Scientist: The target is a 1,3-beta-glucan synthase regulator from Eubacteriales, possibly just one domain of it.
Target sequence: MSIIGEFNKEFRIDVSCDASDEKEINTLINFASIKIPAEYLELIREKTELEISIQNKKYIRIWGASGCIEMNDAYYIQKYIPSSLAIGDDEDGNAIVYADGKNGFGVYVVAFNDIDADEMKFIARSLREIFILGIGIEKLLAL
Starting binder, a minibinder of 85 residues: MDREELRRIRRTHLAPGYVSGETREALEDLFDELERRASGPVDPLFLFIYHQAGFLARREASPEARDERARRILEFYRRVKAAHQ

Predicted complex (target, then binder):
């Protein structure tokens, strides 16, 4: 079963786009300053630009390869948080990022108007922890 | 933000029938604000609104989804605008 097929029922995918192709994936890999977690590549090889409802209370988006490059470049994410990759947002001014922060490597959020390693909030160790196990839902809803 | 791309994004969102009339009217205010800011200092939250509007314009969606997505970005836009008052 695909990663999307294993999503915790607290999450509902309302809109998605077709998968990133391998050219887009390779471009993203060459762009990134981190080794991109396989879970993210697996996800965007299936669907991209995911609009995901959390308990019908809040949306988050997970970008495809080209959107990921566009947003990281536009906000200079790697300049302010060198070992990071932003991969989505909460539609409310916060970026969802992979980063090596105070809680180790994992998934954090940081405000687009205050991109700073010291301001990141730890959410979970991985997207699998969030989407499959439901870890960090309370933190995402409290943003 | 790129002014030529902003104009393309605006044309997509404001095309006849793309969203409801009430949503279209609110989007006109949003795009007027973005155009005013395109020649000034970059504000990260208005830049985010610009990018979200662009993502929505470049992705296919049903009429219902287009209106709902626009309302969500308008909700955020209104909060950002109010915070700048």
Every structure and every binding effect discussed here is a computed prediction; none has been measured.
The first round is R72F, a replacement on the binder's helix 4. How does it fare?

Colleague: Predicted affinity is far lower, so the starting design stays the incumbent. R72 forms salt bridges with the target's E51 and E91 and lies against the target's Y59. With F72, the model no longer settles on a trustworthy placement for the binder. A likely reason is that phenylalanine has no charge or polar group to offer two acids.

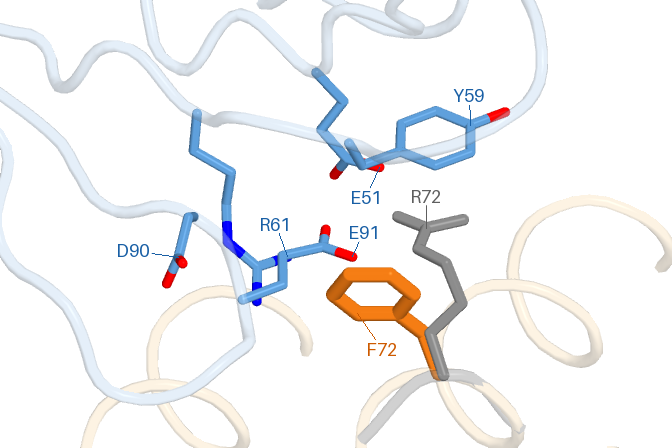
Close-up of R72F laid onto the earlier design's pose, with the old side chain gray, the new one orange and the target's E51, Y59, R61, D90 and E91 blue. These views use one predicted model apiece and draw its polar contacts as dashes; only those that persist from model to model count as bonds in the text.

Scientist: The next round moves to helix 3 of the binder, with L45D.

Colleague: This one ranks higher than the incumbent, and D45 is carried forward. L45 only rests against the target's N113. D45 keeps that contact and adds a hydrogen bond to the same residue. Aspartate probably suits a polar asparagine better than leucine does, since leucine cannot hydrogen-bond through its side chain.

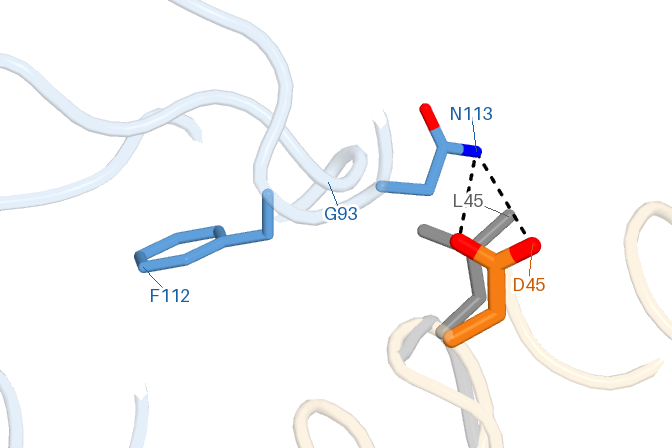
Close-up of L45D, with the target's G93, F112 and N113.

Scientist: What about L47I, two residues further along the same helix?

Colleague: Predicted affinity drops a long way, and L47 stays. In the incumbent, L47 sits against the target's Y75. With I47 the predicted complex loses its confident arrangement, so there are no new contacts to read. Isoleucine is as greasy as leucine, which makes shape the likelier problem: it branches right beside the backbone, and leucine does not.

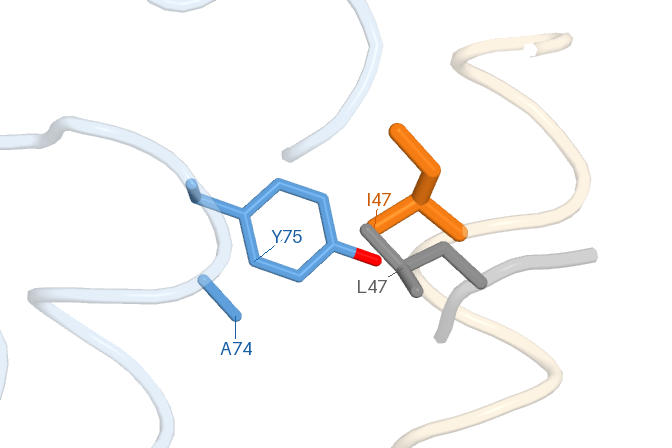
Close-up of L47I laid onto the earlier design's pose, with the target's A74 and Y75.

Scientist: Then R59Y, in the loop after helix 3.

Colleague: It ranks higher, and Y59 joins the incumbent. R59 touches the target's V15 and C17, while Y59 touches C17 and E49. Elsewhere the binder's F48 loses its contact with G93, and F55 loses W63. That is a mixed exchange, and the contacts alone don't explain the gain.

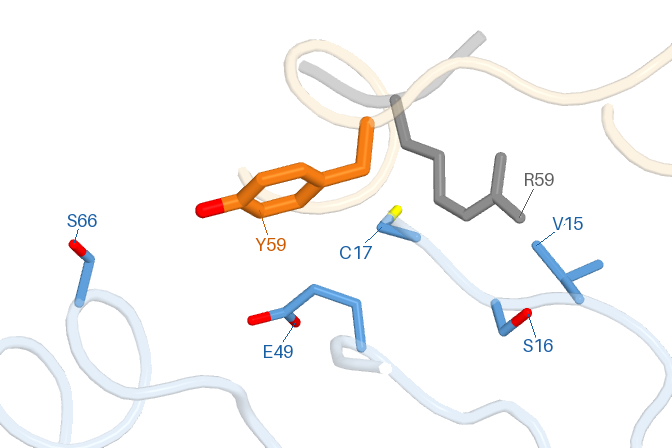
Close-up of R59Y, with the target's V15, S16, C17, E49 and S66.

Scientist: Next to it, at the end of helix 3, the round tries R58K. Does swapping one basic residue for another matter?

Colleague: In the predictions it does: affinity is higher, and K58 is carried forward. R58 forms a salt bridge with the target's E70, whereas K58 forms one with E49. Around it, F48 gains contacts with D92 and G93, and Q52 gains a hydrogen bond to R61. In return, H51 loses its hydrogen bond to E70, and F55 lets go of G67 and E70. Positive charge finds an acidic partner either way, so the benefit may lie in how the neighbors resettle.

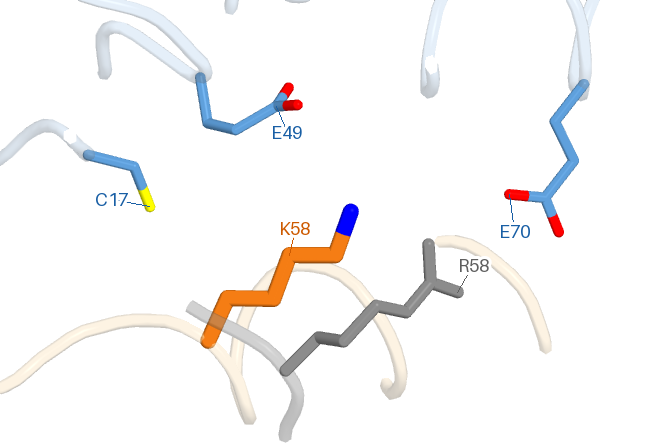
Close-up of R58K, with the target's C17, E49 and E70.

Scientist: F48L, in the middle of helix 3?

Colleague: It ranks far lower, and F48 stays. F48 lies against the target's D89, E91, D92, G93 and F112, and its backbone hydrogen-bonds to Y75. L48 keeps only F112 from that list, picks up M71, and loses the backbone bond. The whole binder shifts, and D45 gives up its hydrogen bond to N113. Leucine is probably too small, and lacks the flat ring, to hold this spot.

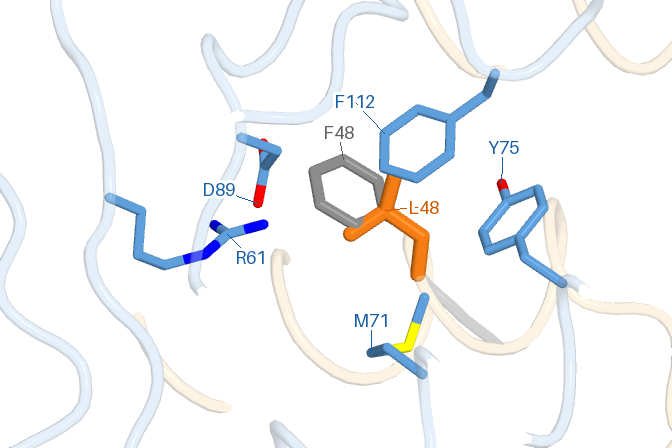
Close-up of F48L, with the old binder laid onto the new pose and the target's R61, M71, Y75, D89 and F112.

Scientist: One helical turn on, the replacement is Q52R.

Colleague: Predicted affinity is far lower again, so Q52 remains. Q52 hydrogen-bonds to the target's R61 and D89. R52 does find salt bridges with E51 and E91, but its positive charge sits close to that of R61, and F48 loses D92 and G93. The new salt bridges apparently don't pay for crowding one arginine against another.

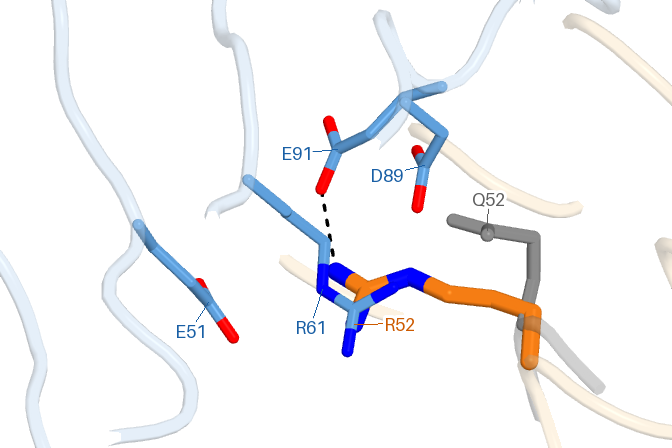
Close-up of Q52R, with the target's E51, R61, D89 and E91.

Scientist: Back to the loop: Y59A cuts the binder's tyrosine down to a stub.

Colleague: The predictions hardly separate the two, and the incumbent stands. Y59 packs against the target's V15, S16, C17 and E49, and hydrogen-bonds to R61 and to the backbone of E49. A59 keeps only a faint touch on V15, S16 and C17. Since losing so much costs so little, the tyrosine's own contacts probably contribute little to the predicted ranking.

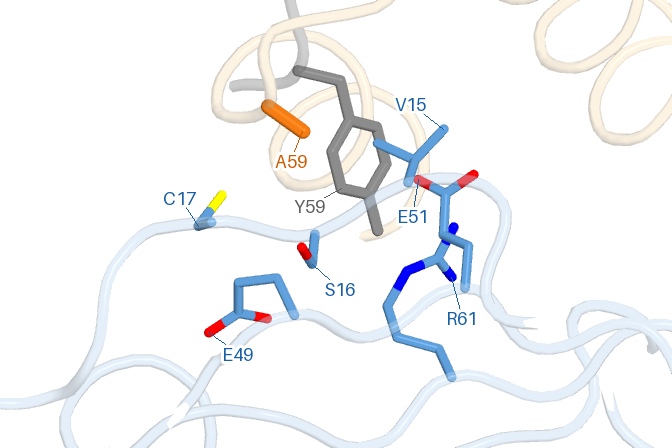
Close-up of Y59A, with the target's V15, S16, C17, E49, E51 and R61.

Scientist: On helix 4, R69K.

Colleague: It ranks level with the incumbent, which keeps R69. The arginine forms a salt bridge with the target's E51 and packs on V15. K69 does both and adds a salt bridge with D14, though K58 loses its own with E49. Either basic residue seems able to answer the acids here.

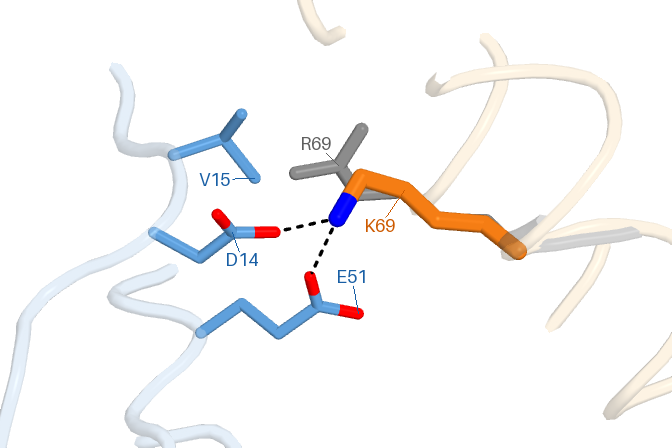
Close-up of R69K, with the target's D14, V15 and E51.

Scientist: Position 72 comes round again, this time as R72H.

Colleague: Predicted affinity is about the same, and R72 stays. H72 trades the salt bridges with the target's E51 and E91 for hydrogen bonds to both, and still rests on the target's Y59. Set beside the phenylalanine, which was tried on an earlier incumbent, this suggests the position needs a polar group facing those acids more than it needs arginine itself.

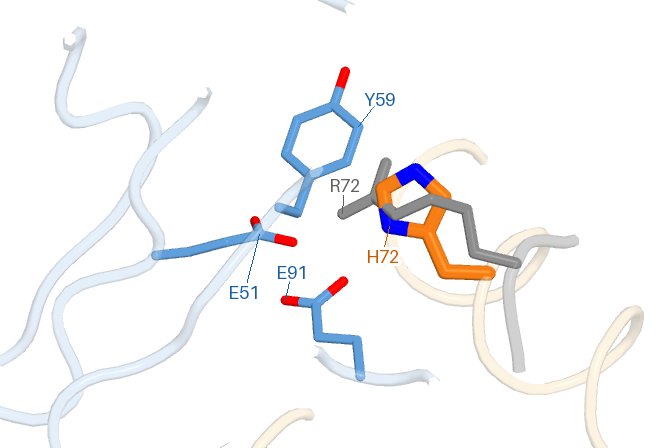
Close-up of R72H, with the target's E51, Y59 and E91.

Scientist: And position 47 again, now with a ring: L47F.

Colleague: No real difference in rank, so L47 is kept. Both side chains pack on the target's A74 and Y75. The one recorded loss is the salt bridge between K58 and E49. The larger phenylalanine is evidently tolerated in the model, so bulk alone is unlikely to be a problem here.

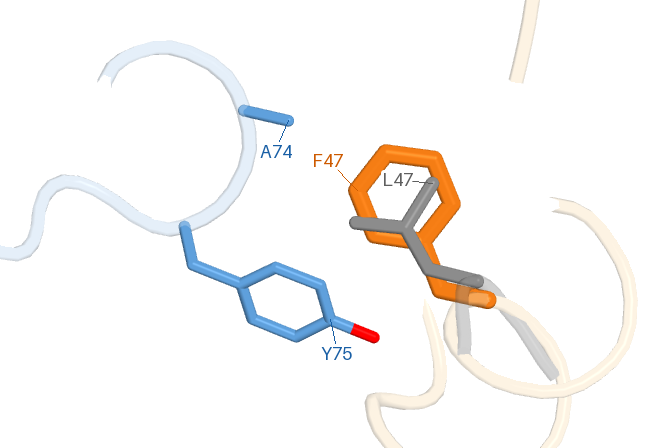
Close-up of L47F, with the target's A74 and Y75.

Scientist: K58L removes the charge at position 58 altogether.

Colleague: It ranks about even, and K58 stays in the incumbent. The salt bridge with the target's E49 goes, and L58 only grazes C17 and E49. That bond therefore appears to add little to predicted affinity, perhaps because it is easily given up.

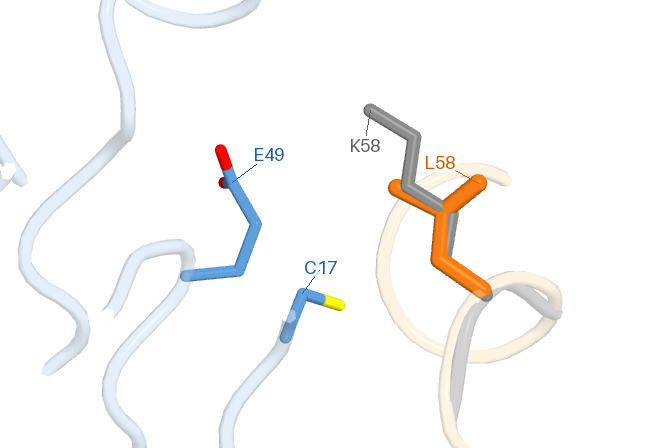
Close-up of K58L, with the target's C17 and E49.

Scientist: D45L puts the original leucine back, but among the newer residues.

Colleague: Predicted affinity barely moves, and D45 is retained. L45 still packs on the target's N113 but loses the hydrogen bond. The advantage aspartate showed earlier doesn't reappear, so it may depend on the residues around it.

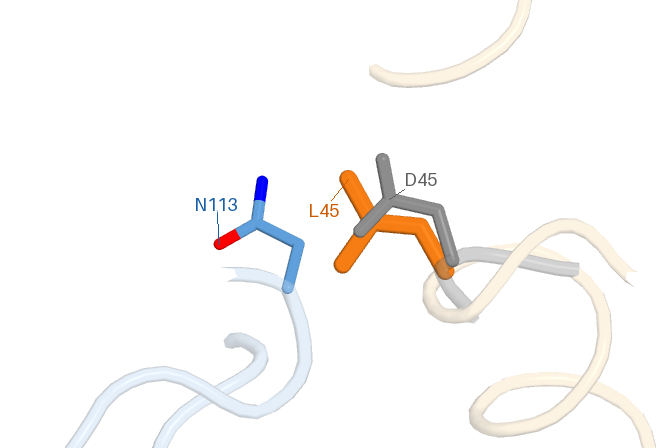
Close-up of D45L, with the target's N113.

Scientist: L47M, then?

Colleague: It is on a par with the incumbent, and L47 stays. M47 packs on the target's A74 and Y75 just as leucine does, while K58 again loses E49. Leucine, phenylalanine and methionine all serve, and none of them branches beside the backbone as isoleucine does, which fits the earlier inference about shape.

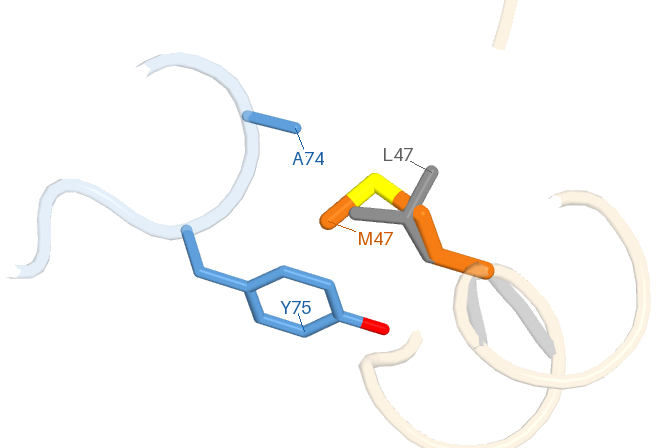
Close-up of L47M, with the target's A74 and Y75.

Scientist: E60I, in the loop beside the binder's Y59?

Colleague: The ranking is essentially unchanged, and E60 is kept. Neither side chain has a steady contact with the target, which probably explains the indifference. Small changes appear elsewhere: H51 gains a hydrogen bond to E70, F55 touches G67, and K58 loses E49.

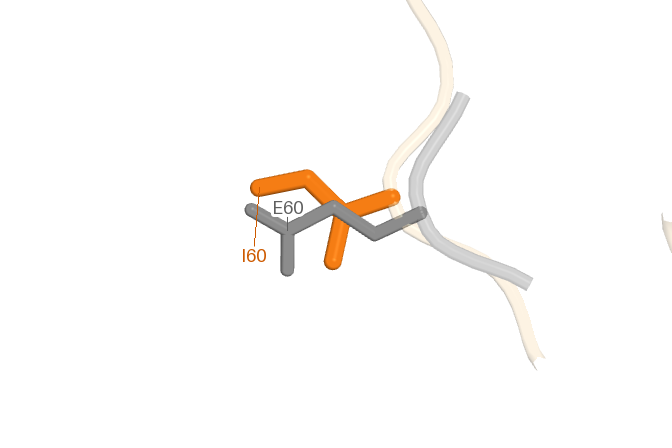
Close-up of E60I, with no target residue near enough to be drawn.

Scientist: Position 59 once more, with Y59M.

Colleague: This ranks lower, and Y59 stays. M59 packs only on the target's V15, losing S16, C17, E49 and both hydrogen bonds, and the binder's R69 loses V15. Yet alanine gives up nearly as much without a penalty, so lost contacts are not a sufficient explanation.

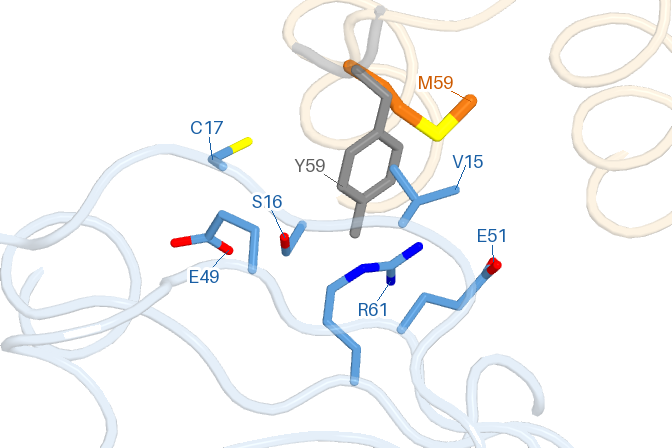
Close-up of Y59M, with the target's V15, S16, C17, E49, E51 and R61.

Scientist: Where does that leave the design?

Colleague: The best is the start plus L45D/R59Y/K58 in place of R58, and its predicted affinity is far higher than the starting design's.
Final sequence: MDREELRRIRRTHLAPGYVSGETREALEDLFDELERRASGPVDPDFLFIYHQAGFLAKYEASPEARDERARRILEFYRRVKAAHQ

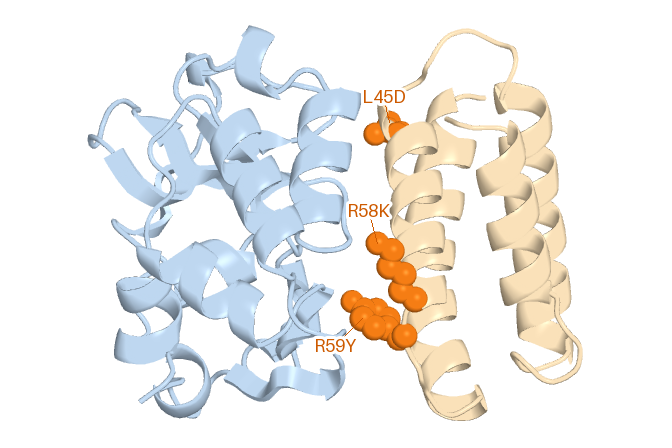
The whole final complex, with the target pale blue, the binder pale orange and the side chains that differ from the start as orange spheres.

Scientist: So what does this target want from a binder?

Colleague: The predictions favor a helix 3 that presents F48 to the target's D89, E91, D92, G93 and F112; leucine is too little there. Position 47 wants an unbranched greasy side chain against A74 and Y75, with isoleucine the one to avoid. Position 52 favors a neutral, polar glutamine beside R61 and D89, not another positive charge.

On helix 4, the target's acids call for basic or polar partners: arginine or lysine at 69, arginine or histidine at 72, but not phenylalanine at 72. F76 against D92 and G93, and R79 paired with D92, complete that side, though neither was varied.

The remaining lessons are looser. Aspartate at 45 and lysine at 58 each helped when introduced, yet leucine later did about as well at either place. At 59, tyrosine beats arginine and methionine, but alanine matches it, so the reason remains open.